The surface covered by this nanobody combined a helical stretch, rich in alanine and charged side chains, with a second helix and neighbouring loops. It belonged to an HTH asnC-type domain-containing protein.

Target sequence: MRKIDSLDDMDQFDRRILEVLSEDGRIPVTELSKRVGLSKTPCQARLKRLVDEGYILGFRAAIDPEKLGLDHIAFTTVKLSDTREAALEAFNVAVRKIREVEECHMIASSFDYLPKVRTPNIRRYREVLGEKISSLPNVASTSTFVVMESVKDNRPVRVYPGAL

Starting nanobody sequence: EVQLVESGGGLVQAGGSLRLFCAASGFTVSDNLMAWLRQAPGKRREWVATINKKGEKVYADSVKDRFTISRDNAKNTVSLQMNSLKPEDTAIYFCARLDPDAYPNDQPFDGYWGQGTQVTVSS

Structure prediction before any mutation:
């Protein structure tokens, strides 16, 4: 999939399609085309191109994790004992497989990774920390920051098989 | 069709050495992230060593300085030289092509791997 370097490769119709879809991803193409000022065929072609070129990563339901009892969020700092490229790659492959890790970022700091861990409660978090996060490649130490309140959260949660 | 076949396992006394081999077909080892994994009786499968596309090598702390991963691009093989073996190294050893698939399944090194080769280290 080819990436485009800047927003200059998108015109006003492309931008409008993205705006409308960000509010209603299930909108029919006939209604989308009316709202962006295109006929159906060019609108469909633009939509396909935006998906094919990676501007649109996909379509998913926005799921409320509180309705599923997934109320515990922690940010866990991870320090590795080895940070050469091959060690980072091994860590990355492994951490992507952990269902409770909602996000994971490599950090330019005194620690190396910052996973966001979502679990139903602190007991499950402790299990995930001990069994899954601490057993990742070359983990030397971790520190936990428990979220007291989510003030703004624009990321939709994904519910993976076996996470509930 | 992707296949990985491990060989070179056996029985060895503590302090001894073994060299494991992994023959790959259906893909090029130098284009992939390759690893050795092991599974001891009653334990979960654990990561041992990784070699990346650039030839960089990384090891689990428990085997560092005793094991060496390498590859032979002409033969399309990966190998693991194991020195100063200990009874706790006893396990089935698997050669793996690590899958960068982001789909979580609680199997941290999921991917393609072979049937494994038994290494038994006696005291």
């Amino acid at each position: 999939m080819r990436k485009i370097d800047s927003l200059d490769d998108m015109d006003q119709f492309d931008r409008r399609i993205l705006e409308v879809l960000s509010e209603d991803g299930r909108i029919p193409v006939t209604e989308l085309s009316k709202r962006v000022g295109l006929s159906k065929t060019p609108c469909q072609a633009r939509l396909k191109r935006l998906v094919d070129e990676g501007y649109i990563l996909g379509f998913r339901a926005a799921i409320d994790p509180e309705k599923l009892g997934l109320d515990h969020i922690a940010f866990t700092t991870v320090k590795l004992s080895d940070t050469r490229e091959a060690a980072l790659e091994a860590f990355n492959v492994a951490v992507r497989k952990i269902r409770e890790v909602e996000e994971c970022h490599m950090i330019a700091s005194s620690f190396d990774y910052l996973p966001k861990v979502r679990t139903p409660n602190i007991r499950r978090y402790r299990e995930v920390l001990g069994e899954k996060i601490s057993s990742l490649p070359n983990v030397a130490s971790t520190s936990t920051f428990v979220v007291m309140e989510s003030v703004k959260d624009n990321r939709p949660v994904r519910v993976y098989p076996g996470a509930l | 069709e992707v296949q990985l076949v491990e060989s070179g396992g056996g029985l060895v006394q503590a302090g001894g050495s073994l060299r494991l081999f992994c023959a790959a077909s259906g893909f090029t080892v130098s284009d992939n992230l390759m690893a050795w994994l092991r599974q001891a009786p009653g334990k979960r499968r654990e990561w041992v060593a990784t070699i990346n596309k650039k030839g960089e090598k990384v090891y689990a702390d428990s085997v560092k300085d005793r094991f060496t991963i390498s590859r032979d691009n002409a033969k399309n093989t990966v190998s693991l030289q194991m020195n100063s073996l200990k009874p706790e190294d006893t396990a089935i050893y698997f050669c793996a092509r690590l899958d960068p698939d982001a789909y979580p399944n609680d199997q941290p090194f999921d991917g393609y791997w072979g049937q494994g080769t038994q290494v038994t280290v006696s005291s």

All structures and outcomes here came from computational prediction, and no affinity was measured. Numbering is sequential along each chain and follows no antibody scheme. Every edit was made in the nanobody, and each trial was compared with the working design, the best variant up to that point.

## Trial 1: Lys57 and Asn105

The edits p.Lys57Ala and p.Asn105Thr gave a large predicted loss. In CDR2, the Lys57 backbone had hydrogen-bonded to target Arg84, while Asn105 in CDR3 had paired backbone to backbone with target Lys97. The variant could not be placed reliably on the target. Both new residues could in principle make the same backbone bonds, so the old contacts did not explain the loss.

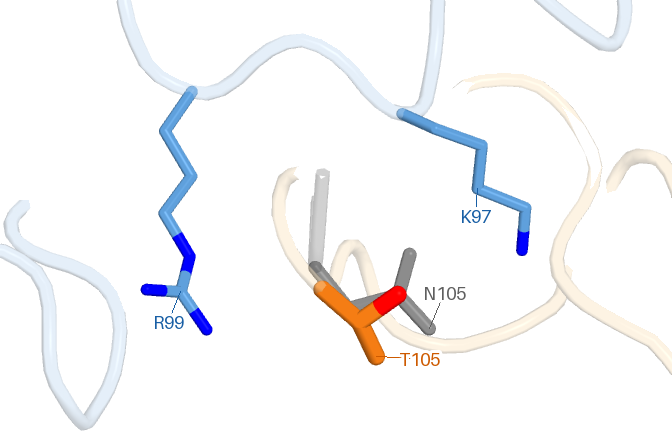
The p.Asn105Thr edit, with the old side chain in gray, the new one in orange, and target Lys97 and Arg99 in blue. Only one of the repeated predictions is pictured each time, with dashes for its possible hydrogen bonds; some don't hold up in repeat predictions, and the text doesn't count them.

## Trial 2: Asp101 and Phe109

Combining p.Asp101Glu with p.Phe109Leu was computed to be strongly unfavorable. The Asp101 backbone had bonded to target Lys97, and Phe109 had rested against target Ala94 and Pro137. No dependable pose emerged after these CDR3 edits. Leucine may have covered that nonpolar patch less well than a flat ring, though its effect was not isolated.

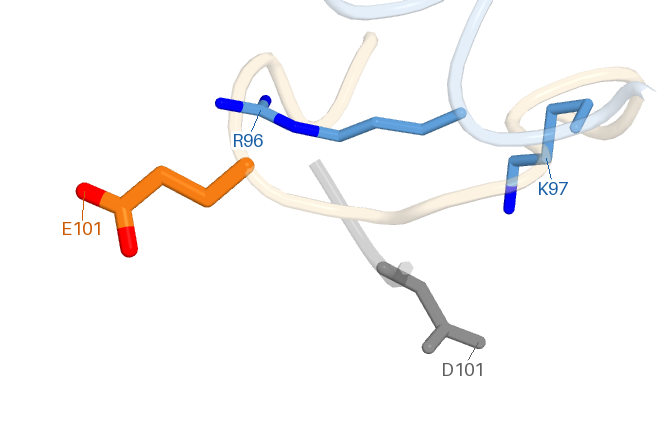
The p.Asp101Glu edit near target Arg96 and Lys97, overlaid on the earlier pose.

## Trial 3: Ala102, Asn105 and Asp110

A large predicted loss followed p.Ala102Asp, p.Asn105Asp and p.Asp110Glu. Ala102 and Asp110 had only grazed target Arg96 and Lys97, respectively, and Asn105 had made its backbone bond to the latter. The new binding geometry was uncertain. Extra acids might seem suited to this basic patch, but they may have repelled one another in an already acidic CDR3.

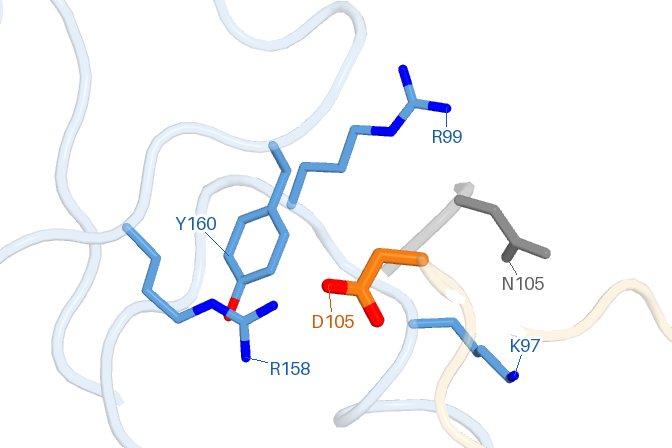
The p.Asn105Asp edit on the earlier pose, with target Lys97, Arg99, Arg158 and Tyr160.

## Trial 4: Pro104 and Asn105

Together, p.Pro104Leu and p.Asn105Gln were computed to be highly unfavorable. Pro104 had lain against target Lys97, Arg99 and Tyr160, next to the backbone bond made by Asn105. No convincing complex was obtained. Exchanging a rigid proline for leucine while lengthening its neighbour may have changed the shape of the loop.

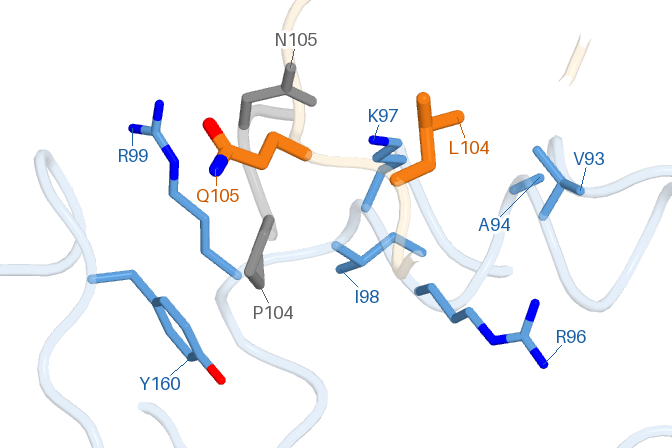
The p.Pro104Leu and p.Asn105Gln edits on the earlier pose, beside target Lys97, Arg99 and Tyr160.

## Trial 5: Pro104, Asn105 and Gln107

The edits p.Pro104Asp, p.Asn105Thr and p.Gln107Asp gave a large predicted gain, and all three entered the working design. Asp104 kept the packing against target Arg99 and added hydrogen bonds from its backbone to that residue and to the backbone of target Arg96. Thr105 preserved the backbone pairing with target Lys97, which Asp107, like the glutamine before it, only brushed.

Elsewhere, binder Tyr103 gained packing and a hydrogen bond with target Arg96, and binder Pro108 reached target Ile98. Binder Leu33 lost its packing against target Glu89. Target Glu85 lost a salt bridge to binder Lys54, but was also relieved of the nearby like charge of binder Glu56.

Proline lacks a backbone NH and restricts the chain, so replacing it plausibly let CDR3 settle along the end of the target helix. No single edit could be credited, however, and p.Asn105Thr had also been part of the loss in trial 1.

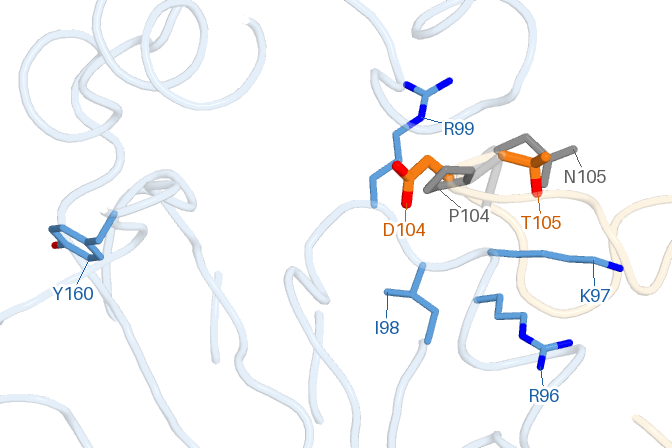
The p.Pro104Asp and p.Asn105Thr edits, with target Arg96, Lys97, Ile98, Arg99 and Tyr160.

## Trial 6: Leu33 and Asn52

Pairing p.Leu33His with p.Asn52Gly produced a large predicted loss. Leu33 in CDR1 had sat against target Val93, and Asn52 in CDR2 had hydrogen-bonded to target Glu89. The variant had no trustworthy pose. Histidine is more polar than leucine and glycine has no side chain, so both contacts with the helix may have suffered.

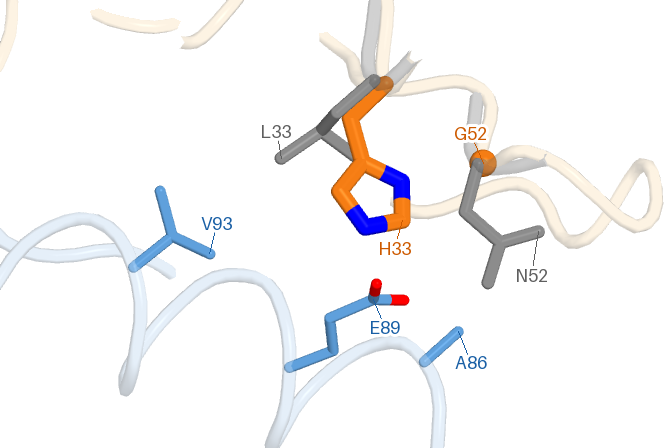
The p.Leu33His and p.Asn52Gly edits on the earlier pose, near target Ala86, Glu89 and Val93.

## Trial 7: Pro100, Pro108 and Asp110

The set p.Pro100Leu, p.Pro108Tyr and p.Asp110Ser was computed to be strongly unfavorable. Pro100 had contacted target Val93, Pro108 had nestled among target Ala94, Ile98 and Leu136, and the Asp110 backbone had bonded to target Lys97. New contacts could not be assigned with confidence. Tyrosine may have been too bulky for that nonpolar site, and losing two prolines may have loosened CDR3.

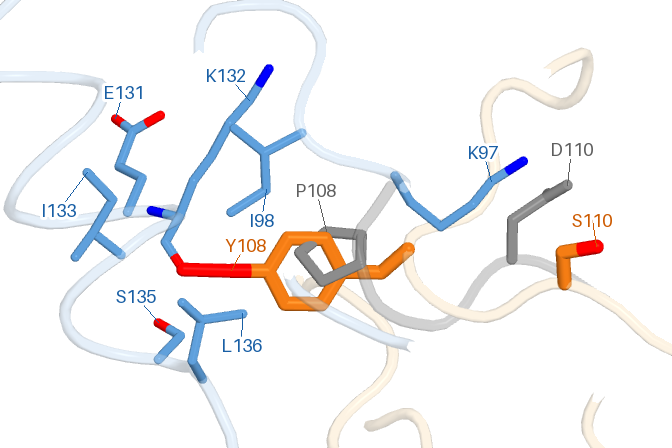
The p.Pro108Tyr and p.Asp110Ser edits, with target residues including Lys97, Ile98 and Leu136.

## Trial 8: Glu56, Asp106 and Asp107

With p.Glu56Gly, p.Asp106Ser and p.Asp107Ile, the predicted loss was large. Glu56 had leaned on target Ala86 and Asp106 on target Arg99, while Asp107 had made only marginal contact with target Lys97. The variant's placement was unresolved. Removing two CDR3 acids may have worsened the charge match with this basic region.

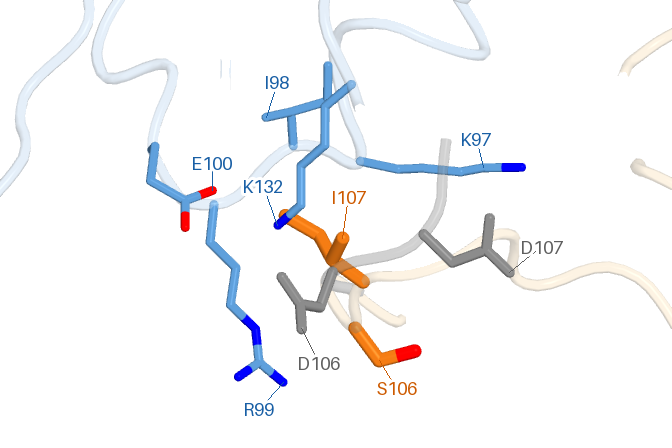
The p.Asp106Ser and p.Asp107Ile edits on the earlier pose, beside target Lys97, Arg99 and Lys132.

## Trial 9: Asp106, Asp107 and Phe109

Introducing p.Asp106Glu, p.Asp107Glu and p.Phe109Arg was computed to be highly unfavorable. The acids near target Arg99 and Lys97 kept their charge but grew longer, and a charged side chain replaced the ring on target Ala94 and Pro137. No reliable pose was found. As in trial 2, losing Phe109 was a plausible but unisolated cause.

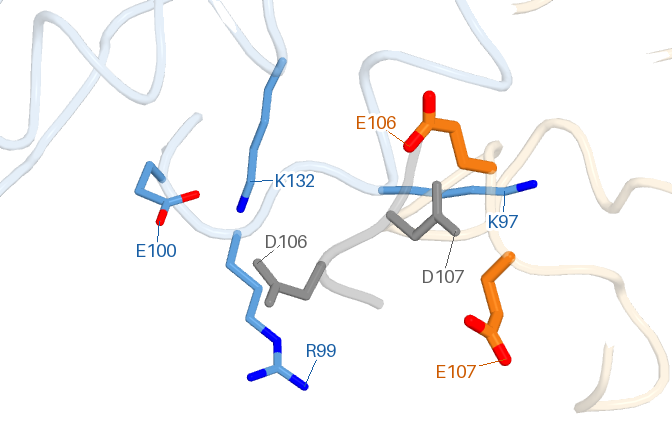
The p.Asp106Glu and p.Asp107Glu edits on the earlier pose, with target Lys97, Arg99, Glu100 and Lys132.

## Trial 10: Asp99 and Asp104

The edits p.Asp99Asn and p.Asp104Asn left the prediction essentially unchanged and were not carried forward. Asn99 retained the backbone bond to target Lys97. Asn104 reproduced the backbone bonds to target Arg96 and Arg99, along with the packing on the latter. This suggested that the two positions contributed more through backbone placement than through negative charge.

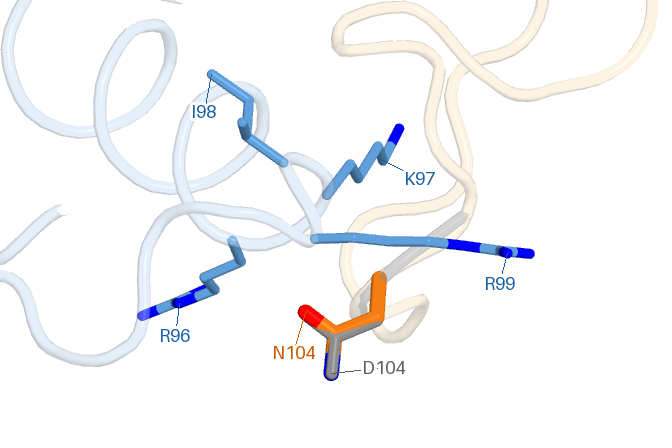
The p.Asp104Asn edit beside target Arg96, Lys97, Ile98 and Arg99.

## Trial 11: Tyr59 and Thr105

Making p.Tyr59His and p.Thr105Glu together brought a large predicted loss. Tyr59 in CDR2 had bonded to target Asn138, and Thr105 to target Lys97. Both bonds used the binder's backbone, and the variant's pose was uncertain, so the contacts offered no direct explanation.

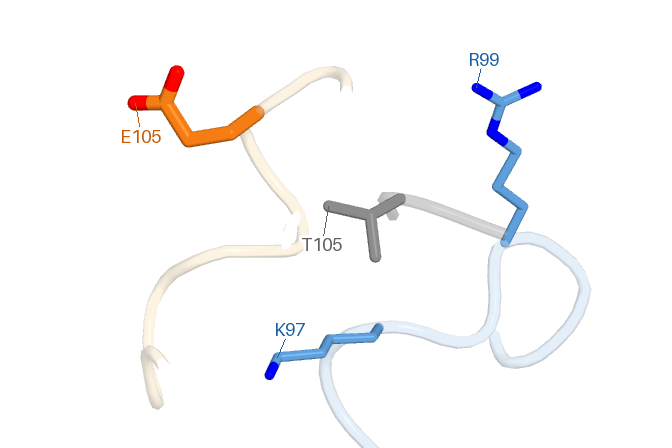
The p.Thr105Glu edit near target Lys97 and Arg99, superimposed on the earlier pose.

## Trial 12: Asp104, Thr105 and Asp107

The combination of p.Asp104Tyr, p.Thr105Asp and p.Asp107Glu was computed to be strongly unfavorable. Asp104 and Thr105 had supplied backbone bonds to target Arg96, Lys97 and Arg99, whereas Asp107 had been peripheral. No credible complex resulted. A bulky ring at 104 may have disturbed those bonds, as might an acid at 105, also present in trials 3 and 11.

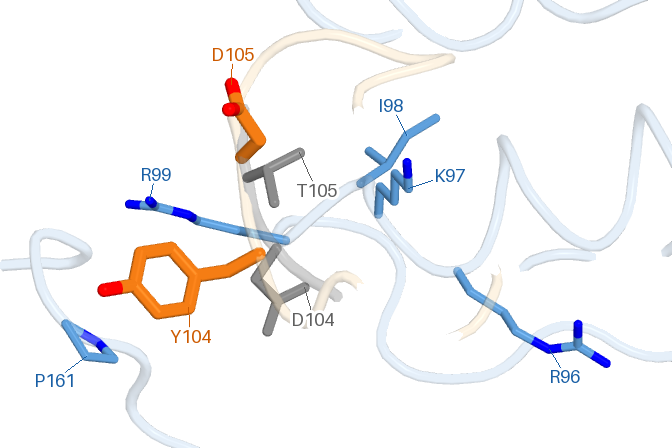
The p.Asp104Tyr and p.Thr105Asp edits, with target Arg96, Lys97, Ile98, Arg99 and Pro161.

## Trial 13: Tyr103 and Asp104

For p.Tyr103Ser with p.Asp104Trp, the result was a large predicted loss. Tyr103 had packed against and hydrogen-bonded to target Arg96, whose backbone had paired with that of Asp104. The variant could not be positioned with confidence. Serine probably lacked the reach of tyrosine, and tryptophan may have crowded the closely approaching backbones.

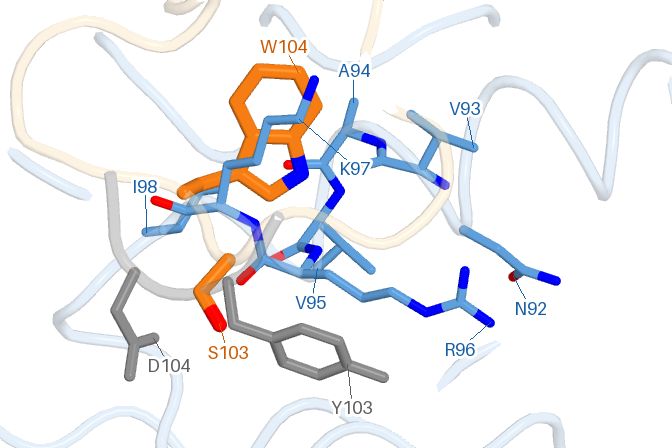
The p.Tyr103Ser and p.Asp104Trp edits alongside target residues Asn92 through Ile98.

## Trial 14: Leu33, Asn52 and Leu98

The edits p.Leu33Gly, p.Asn52Arg and p.Leu98Asp were computed to be highly unfavorable. Leu33 had covered target Val93, Asn52 had bonded to target Glu89, and Leu98 in CDR3 had scarcely reached target Lys97. Arginine could in principle pair with the glutamate, but no dependable pose supported that. Lost nonpolar packing, or a new charge at the base of CDR3, may have outweighed any attraction.

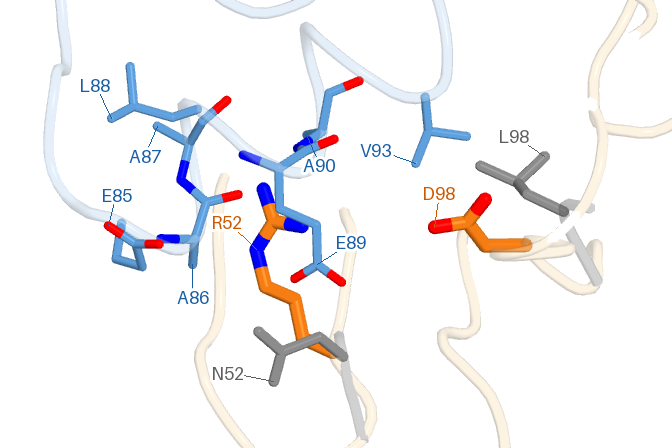
The p.Asn52Arg and p.Leu98Asp edits on the earlier pose, with target residues including Glu85, Glu89 and Val93.

## Trial 15: Glu56 and Lys57

The CDR2 edits p.Glu56Asp and p.Lys57Ala were computed to be favorable and joined the working design. The shorter Asp56 only skimmed target Ala86, against which Glu56 had packed. Ala57 made a backbone hydrogen bond to target Arg84, which Lys57 by then had hardly touched. Removing a positive charge near the arginine may have eased that approach. Yet p.Lys57Ala had also been in the losing pair of trial 1, so any benefit from it appeared to depend on context.

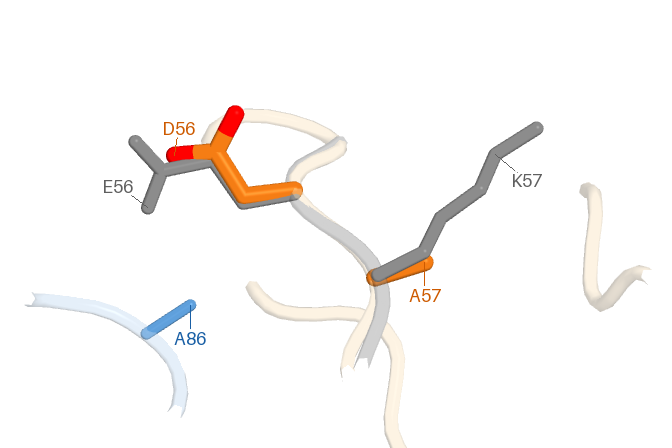
The p.Glu56Asp and p.Lys57Ala edits beside target Ala86.

## Trial 16: Tyr59 and Tyr103

Combining p.Tyr59Phe and p.Tyr103Gly gave a predicted loss. Phe59 kept the backbone bond to target Asn138. Gly103 lost the tyrosine's packing and hydrogen bond with target Arg96 and merely grazed target Lys97. The backbone bonds from binder Asp104 to target Arg96 and Arg99, and from binder Ala57 to target Arg84, also disappeared. New packing of binder Leu33 on target Glu89 and binder Thr50 on target Ala90 did not compensate. The contacts pointed toward the edit at 103, although it was not tested alone.

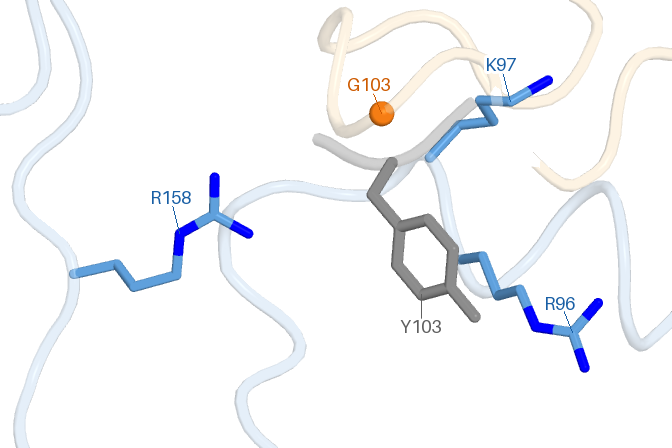
The p.Tyr103Gly edit, with target Arg96, Lys97 and Arg158.

## The overall best design

The design from trial 15 ranked highest, a large predicted gain over the start, with a moderately confident modelled interface. It carried p.Glu56Asp, p.Lys57Ala, p.Pro104Asp, p.Asn105Thr and p.Gln107Asp.

Final sequence: EVQLVESGGGLVQAGGSLRLFCAASGFTVSDNLMAWLRQAPGKRREWVATINKKGDAVYADSVKDRFTISRDNAKNTVSLQMNSLKPEDTAIYFCARLDPDAYDTDDPFDGYWGQGTQVTVSS

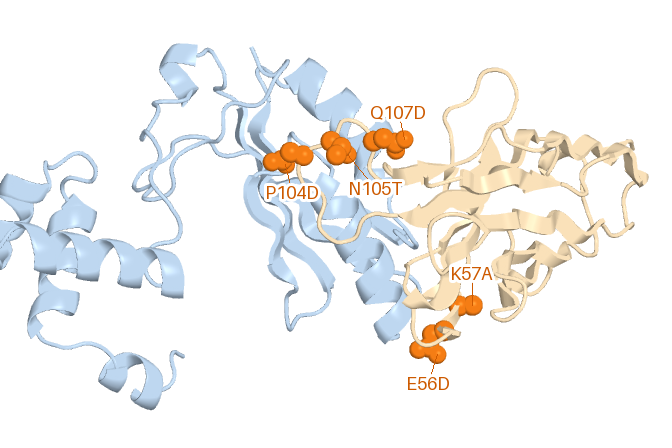
The whole final complex, with the target in pale blue, the binder in pale orange, and side chains that differ from the start as orange spheres.

## What the predictions favored

The predictions favored a CDR3 whose backbone hydrogen-bonded to target Arg96, Lys97 and Arg99, with binder Tyr103 against the first arginine and threonine at 105. Aspartate or asparagine suited binder position 104. The final model added a salt bridge from Asp104 to target Arg158, but that charge had seemed dispensable in trial 10.

Nonpolar side chains carried the adjoining surface: binder Leu33 on target Val93, Pro108 on target Ala94, Ile98 and Leu136, and Phe109 on target Ala94 and Pro137. In CDR2, the preferred arrangement had Asn52 bonded to target Glu89, short side chains at 56 and 57, and backbone bonds to target Arg84 and Asn138.

Because edits always came in groups, the cautions remained inferences. The predictions disfavored variants with bulky residues at binder positions 104 or 108, an acid at 105, no aromatic ring at 103 or 109, both acids removed from 106 and 107, or Leu33 and Asn52 replaced together.